Designing an antibody against a bacterial HicB-like antitoxin

The target is a bacterial HicB-like antitoxin domain-containing protein: MAKVKPQFTAVFEKSTKWYIGWVEEIPGVNTQGKTLTEAKKNLKEALAMVLESNREQAHRSHRGQHLIRTLITPATL

The starting antibody Fv, numbered sequentially along each chain: VH: EVQLVESGGGLVQPGGSLRLSCAASGFDLEFNNMHWVRQAPGKGLEWVAATFPPRRWKTYADSVKGRFTISADTSKNTAYLQMNSLRAEDTAVYYCARSGYSAKRLSFYWGQGTLVTVSS VL: DIQMTQSPSSLSASVGDRVTITCRASQSIYNLLAWYQQKPGKAPKLLIYSATRLQSGVPSRFSGSRSGTDFTLTISSLQPEDFATYYCQQLYKNFTFGQGTKVEIK

Computed backbone of the complex, before any changes:
């Protein structure tokens, strides 16, 4: 994994008792959690899985950390 | 467990309309991307539309923009495809599908499809 | 829209052959690529998700790899039940499919 990581924008919205989160630049990457902290953690994990390279799969089981810069706003239509 | 059941297909004349339904069970539609994918006889798969219900985000293939509308009713756990101004080239089996990036893995599950025939 | 260029469109192979199918994305899609198997009259079946991850219940002879925007599905030793049509799909944006590869018995 490269050490310099691209930045992505996380967006969260509370729906009843859940936080729903997604990555604005990659609409298919989304998650949920009971707290904002849990949703952020889950979204970072989902994004890491999307960014994982084949090389690391072949040679190790070490999962890299991906830093997500978050602009948190209520979701709009 | 996870099931998607399509309905509403049939024979329709060019210029007509149909509404397809996709009843989901075993998961909450609210937390998943929902898709319609079609396959014309003897042809490949063509993605048609997607929605993520809480965001009310919707996206369409160019071939159906302005004619088709995807929607979802999370209280009924059902997605819909309203198809207007139908053309012969819209003849296909229409599949409903779900996808999502839950924390551990991408999950993609297909229905069995419903046939739409657009013919004079 | 992101275009997925899949090749070959068809191939003939014998049981036991190593089969390789490729898809090229018109832009970066990260690992957001899935591979499907489809048999006549059936819905597609997921084989590989996130470019390289084997779906539960899929035989280990199937594998996926990525190099940049080039993605490969490999069947290490073709079995009789593997004669089917295979599709890639990007799940980054507008979820487009490759054109399909029909794998036929030689």
């Amino acid at each position: 994994m490269a050490k310099v990581k691209p930045q992505f924008t996380a967006v969260f919205e509370k729906s009843t008792k859940w936080y729903i989160g997604w990555v604005e630049e990659i609409p298919g990457v989304n998650t949920q959690g009971k707290t904002l902290t849990e949703a952020k953690k889950n979204l970072k994990e989902a994004l890491a899985m999307v960014l994982e390279s084949n090389r690391e799969q072949a040679h190790r089981s070490h999962r890299g950390q991906h830093l997500i810069r978050t602009l948190i706003t209520p979701a709009t239509l | 467990e996870v099931q998607l059941v399509e309905s509403g297909g049939g024979l329709v004349q060019p210029g007509g309309s149909l509404r397809l339904s996709c009843a989901a069970s075993g998961f909450d539609l609210e937390f998943n991307n929902m898709h319609w994918v079609r396959q014309a006889p003897g042809k490949g798969l063509e993605w048609v539309a997607a929605t993520f219900p809480p965001r009310r985000w919707k996206t369409y293939a160019d071939s159906v923009k302005g004619r088709f509308t995807i929607s979802a009713d999370t209280s009924k756990n059902t997605a819909y495809l309203q198809m207007n101004s139908l053309r012969a080239e819209d003849t296909a089996v229409y599949y409903c599908a779900r996808s999502g990036y839950s924390a551990k893995r991408l999950s993609f599950y297909w229905g069995q499809g419903t046939l739409v025939t657009v013919s004079s | 829209d992101i275009q997925m260029t899949q090749s070959p469109s068809s191939l003939s192979a014998s049981v036991g052959d190593r089969v390789t199918i490729t898809c090229r994305a018109s832009q970066s899609i990260y690992n957001l690529l899935a591979w499907y198997q489809q048999k006549p009259g059936k819905a597609p079946k997921l084989l590989i998700y996130s470019a390289t991850r084997l779906q539960s219940g899929v035989p280990s002879r199937f594998s996926g790899s990525r190099s940049g925007t080039d993605f490969t599905l490999t069947i290490s030793s073709l079995q009789p039940e593997d004669f089917a049509t295979y599709y890639c799909q990007q799940l980054y944006k507008n979820f487009t499919f490759g054109q399909g590869t029909k794998v036929e018995i030689k």

All structures and outcomes here are computed rather than measured, so real binding may differ.

Can I order heavy S102N (CDR-H3) with light L32R (CDR-L1) without worrying about losing binding?

Result: No, predicted binding drops. The mutant gains an amide and a positive charge, but neither it nor the starting design has a reliable pose, so contacts cannot explain the loss.

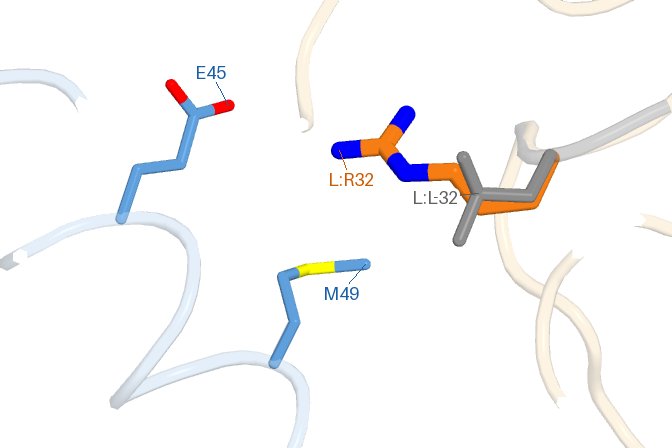
Light L32R near target E45 and M49, with the old binder laid onto the new pose, the old side chain gray, the new one orange and target residues blue. Only one of the repeated predictions is pictured each time, with dashes for its possible hydrogen bonds; the text goes by what most predictions agree on, which may be fewer bonds.

True or false: heavy A103P with heavy R105L, both in CDR-H3, binds about as well as the starting design?

Result: False; the mutant is predicted to bind worse. Proline restricts the backbone and leucine removes a charge, but the pose remains too uncertain to say which matters.

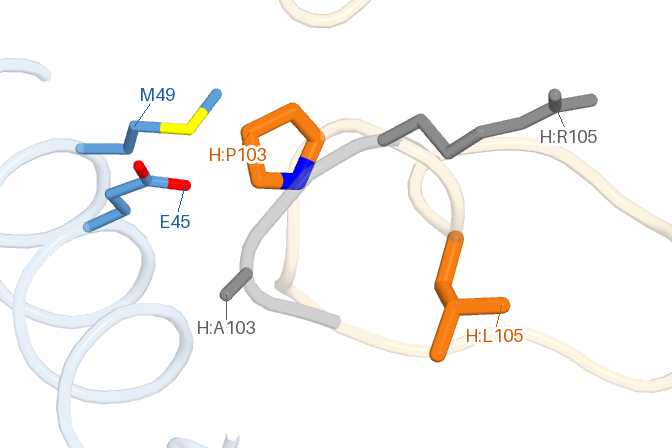
Heavy A103P and R105L near target E45 and M49, with the old binder overlaid on the new pose.

Would the antibody bind better or worse after heavy R55G (CDR-H2) and heavy A103G?

Result: Neither; predicted binding is similar. Glycines allow both loops more freedom, and no dependable pose emerges.

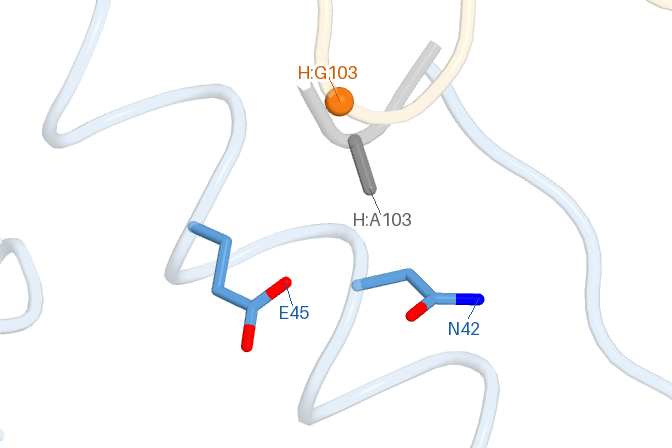
Heavy A103G beside target N42 and E45.

Is heavy F31Y (CDR-H1) with heavy R56I (CDR-H2) affinity-enhancing, affinity-reducing or affinity-neutral?

Result: Affinity-reducing, by prediction. One mutation adds a hydroxyl and the other makes a charged position hydrophobic. Their contacts cannot be assigned with confidence.

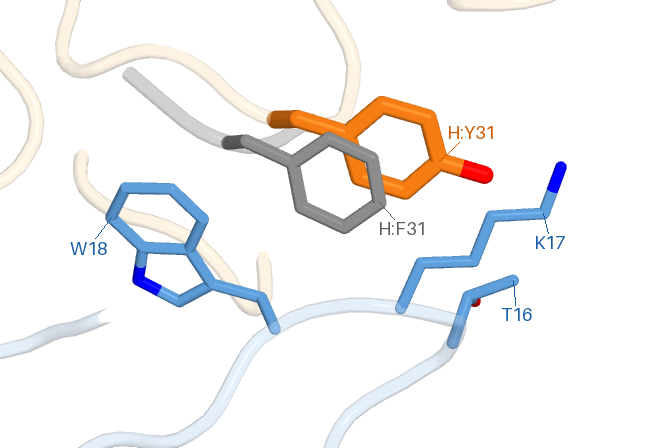
Heavy F31Y near target T16, K17 and W18, with the old binder overlaid on the new pose.

Is it safe to order heavy F31Y with heavy W57F (CDR-H2)?

Result: Yes, binding is expected to hold steady. Both positions stay aromatic, and the pose is still unsettled. Comparison with the previous mutant hints that heavy R56I caused that loss, though it is never tested alone.

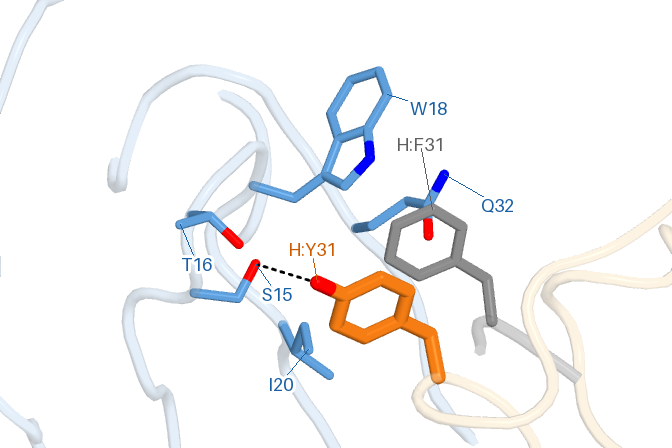
Heavy F31Y beside target S15, T16, W18, I20 and Q32.

True or false: heavy N33L (CDR-H1) with heavy P54W (CDR-H2) leaves binding about the same?

Result: False; predicted binding is far better, and this mutant becomes the best design so far. A credible pose appears. Heavy L33 rests against target P27, while heavy W54 lies across target E13, S15, I20 and W22 and hydrogen-bonds to E13. Tryptophan plausibly suits this mixed surface because it combines a broad ring with a hydrogen-bond donor. The mutations arrive together, so they share the credit.

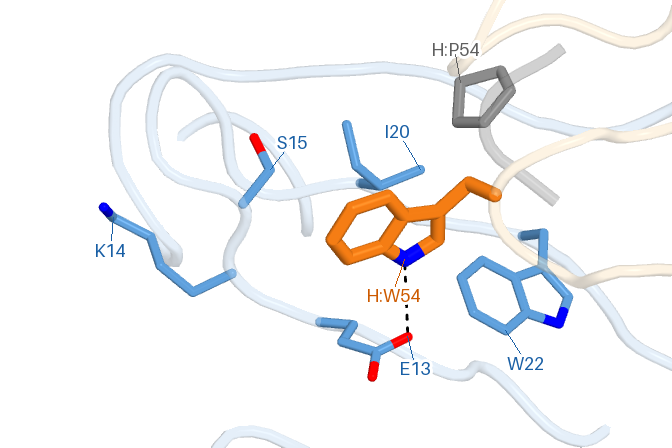
Heavy P54W beside target E13, K14, S15, I20 and W22.

Does binding get better or worse with heavy R55D and light K93L (CDR-L3)?

Result: Far worse, according to the prediction, and the pose becomes unreliable. Heavy R55 had leaned on target W22, and light K93 had grazed target E25 and P27. Aspartate is short and negative, and leucine is uncharged, so the pair may fit poorly beside a stretch containing target E24 and E25.

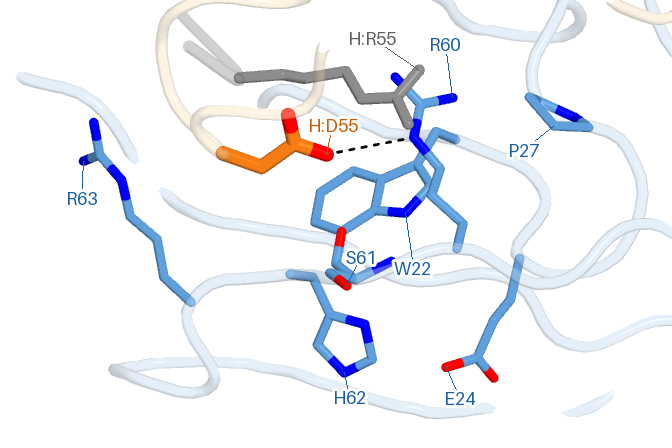
Heavy R55D with target W22, E24, P27, R60, S61, H62 and R63.

Do heavy D28S and heavy L33F, both in CDR-H1, enhance affinity, reduce it or leave it unchanged?

Result: They greatly reduce predicted affinity, and again no trustworthy pose remains. Serine cannot make the salt bridge that heavy D28 forms with target K17, and phenylalanine may be too bulky where heavy L33 meets target P27. Either could be responsible.

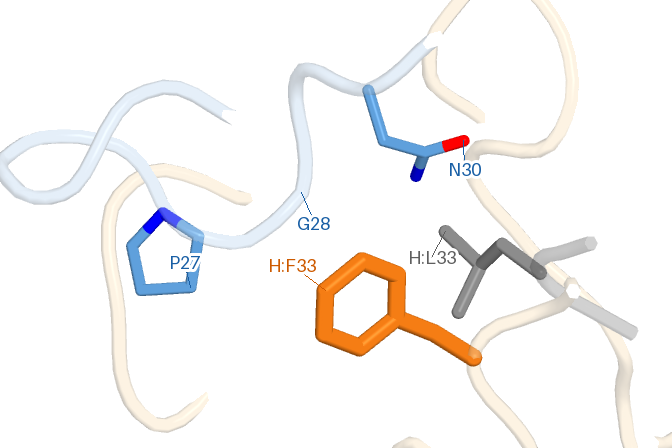
Heavy L33F beside target P27, G28 and N30.

Can I order heavy W54H with light S50W (CDR-L2) without risking binding?

Result: No, binding is predicted to fall. Heavy H54 keeps the hydrogen bond and packing with target E13 but loses target S15, I20 and W22, suggesting that ring size matters here. Light position 50 extends its reach from target M49 to A46 and V50 as well. Meanwhile, heavy D28, F31 and L33 lose their contacts with target K17, W18 and P27, respectively.

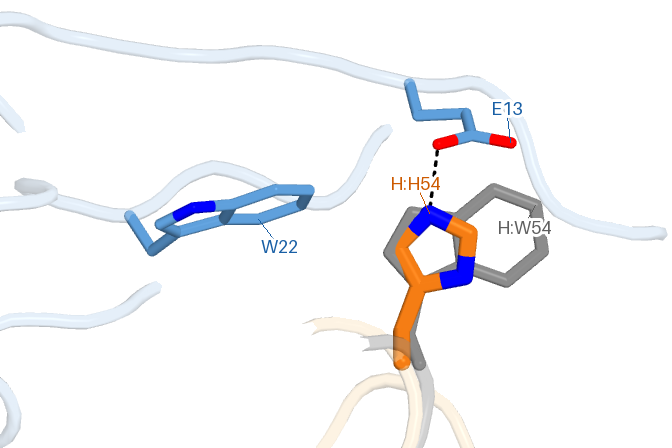
Heavy W54H near target E13 and W22, with the old binder overlaid on the new pose.

True or false: the mutant with heavy R55K and light S50N binds about as well as the best design so far?

Result: False; its modelled binding is worse. Heavy K55 still rests on target W22, but light N50 only brushes target A46, M49 and V50, where serine had packed against M49. Heavy L33 loses target P27 and heavy F52 loses target I20. Heavy Y101 trades target T31 for V29, and heavy K104 gains target E45 and M49. Seemingly mild substitutions can thus shift distant contacts.

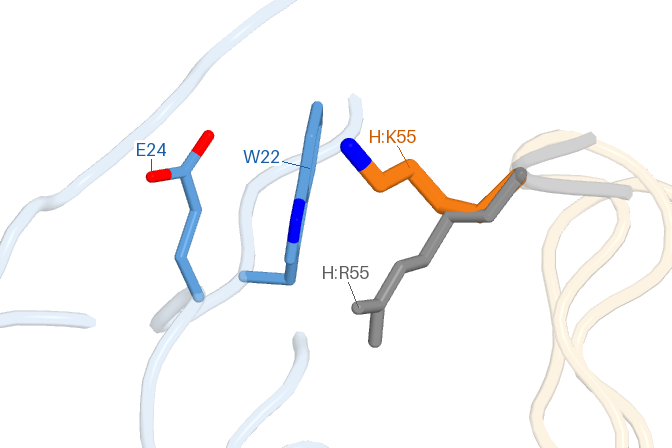
Heavy R55K near target W22 and E24, with the old binder overlaid on the new pose.

Would binding be better or worse after heavy L106M (CDR-H3) and light S50N?

Result: Neither; it is expected to be similar. Light N50 keeps the contact with target M49, while heavy M106 gives up leucine's packing against target V29 and M49. Heavy Y101 also loses target T31, N42 and its hydrogen bond to E45. The contacts do not explain why this costs so little. Since light S50N is tolerated here, suspicion for the previous loss leans toward heavy R55K.

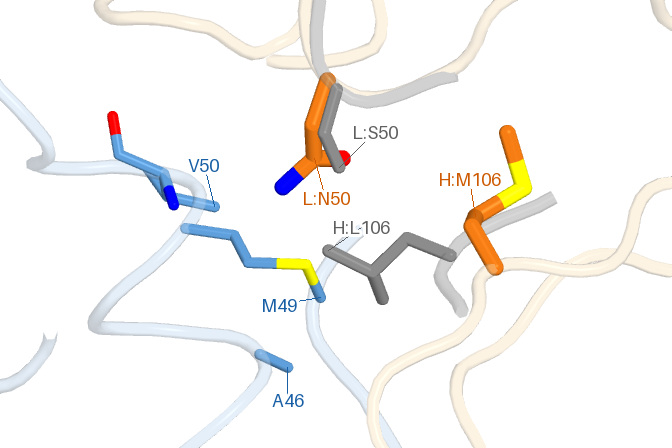
Heavy L106M and light S50N near target A46, M49 and V50, with the old binder overlaid on the new pose.

How would you categorise heavy F31I with heavy A103K: affinity-enhancing, affinity-reducing or affinity-neutral?

Result: Strongly affinity-enhancing in the prediction, making this the best design so far. Heavy I31 keeps phenylalanine's packing against target W18 and I20, drops S15, and adds packing and a backbone hydrogen bond with target Q32. Heavy K103 makes a backbone hydrogen bond to target N42, where alanine had no lasting contact.

Heavy S99 also gains a backbone hydrogen bond to target N30, heavy Y101 exchanges packing on target T31 for V29, and heavy K104 reaches target E45. The gain may therefore reflect better seating of the loops rather than lysine's charge. The contacts of heavy D28 with target K17 and heavy L33 with target P27 disappear, so neither seems essential.

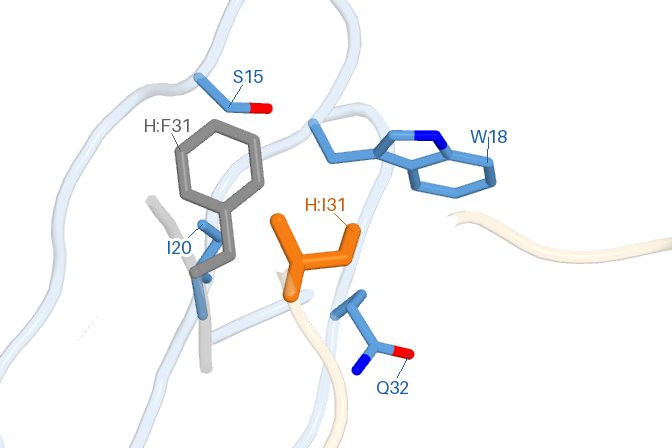
Heavy F31I beside target S15, W18, I20 and Q32.

Can I order heavy Y101K with heavy K104Y, both in CDR-H3, and expect to keep binding?

Result: No, predicted binding weakens. Heavy Y101 had packed against target V29, A46 and M49, with backbone hydrogen bonds to target N30 and T31; lysine merely skims N30 and T31. Heavy Y104 does more than the lysine that lay against target E45, contacting target N42, E45, A46 and M49 and hydrogen-bonding to N42 and E45. Heavy L33 and L106 gain packing too.

However, hydrogen bonds from heavy I31 and N32 to target Q32, and from heavy S99 to target N30, vanish. The ring at heavy 101 probably helps hold the antibody against this target strand, and moving it along the loop appears not to compensate.

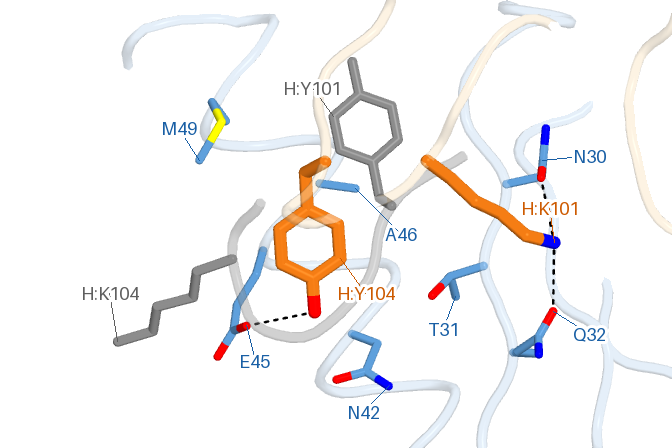
Heavy Y101K and K104Y with target N30, T31, Q32, N42, E45, A46 and M49.

True or false: heavy G100I with heavy S102I, both in CDR-H3, binds about as well as the best design so far?

Result: False; the mutant is predicted to bind better and becomes the best design so far. Heavy G100 had only grazed target N30, whereas isoleucine covers target N30, T31 and Q32. Heavy I102 packs against target Q32, replacing serine's faint contacts with target T31 and N42. Beta-branched side chains favor an extended backbone, which may suit lying alongside a strand. Light K93 also settles onto target P27, although heavy I31 and N32 lose their hold on target Q32.

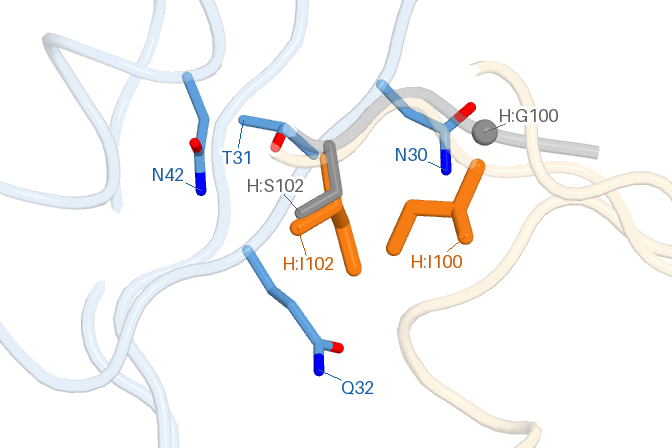
Heavy G100I and S102I beside target N30, T31, Q32 and N42.

Would the antibody bind better or worse with heavy D28E and heavy P53V (CDR-H2)?

Result: Neither; computed binding is about the same, and the mutations are not kept. Neither original residue contacts the target consistently. The longer heavy E28 just reaches target S15, K17 and W18, and heavy V53 still makes no stable contact, which may explain the lack of effect.

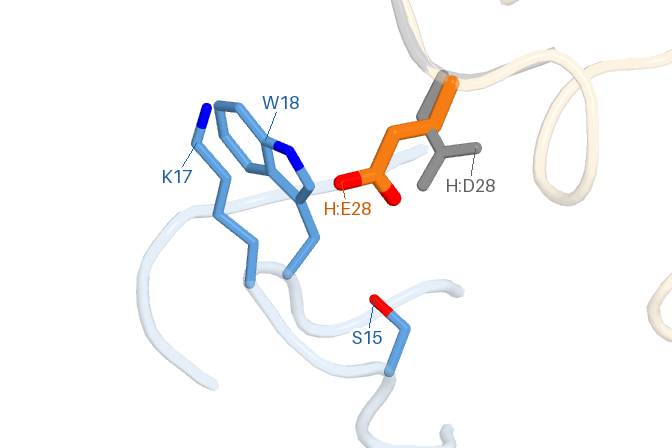
Heavy D28E beside target S15, K17 and W18.

The best design overall carries heavy F31I, N33L, P54W, G100I, S102I and A103K, has a confidently modelled interface and is predicted to bind far better than the start: VH: EVQLVESGGGLVQPGGSLRLSCAASGFDLEINLMHWVRQAPGKGLEWVAATFPWRRWKTYADSVKGRFTISADTSKNTAYLQMNSLRAEDTAVYYCARSIYIKKRLSFYWGQGTLVTVSS VL: DIQMTQSPSSLSASVGDRVTITCRASQSIYNLLAWYQQKPGKAPKLLIYSATRLQSGVPSRFSGSRSGTDFTLTISSLQPEDFATYYCQQLYKNFTFGQGTKVEIK

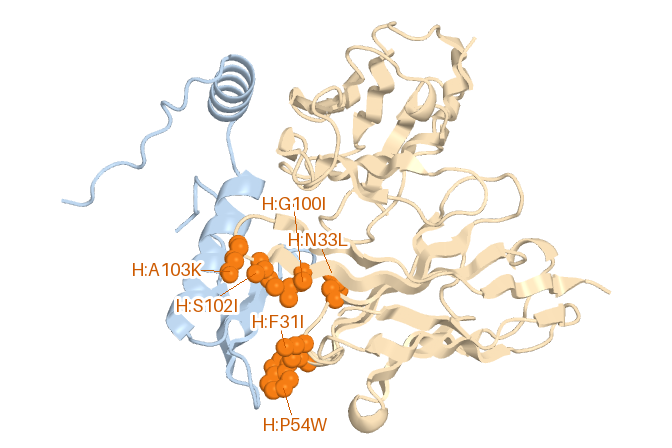
The final complex, with the target pale blue, the antibody pale orange and side chains that differ from the start as orange spheres.

What does this target want from a binder? The predictions favor a large aromatic hydrogen-bond donor at heavy 54, covering target E13, I20 and W22, with heavy F52 and R55 also against W22. They favor aliphatic side chains at heavy 31, against target W18 and I20, and heavy 33, against target G28. In CDR-H3, they favor tyrosine at heavy 101 between isoleucines, with backbone hydrogen bonds to target N30 and T31 and heavy K103 reaching target N42.

The unchanged light chain completes the predicted interface. Light Y30, N31, L32 and Y49 cover the helical patch around target M49 and V50, light R53 forms a salt bridge with target E52 despite nearby target R60, and light Y92, K93 and F95 meet target I26 to G28.

The predictions argue against shrinking heavy W54, replacing heavy R55, enlarging heavy L33 or moving the tyrosine from heavy 101, although each warning comes from paired mutations. Extra contact at one position is a poor guide when packing and hydrogen bonds are lost elsewhere.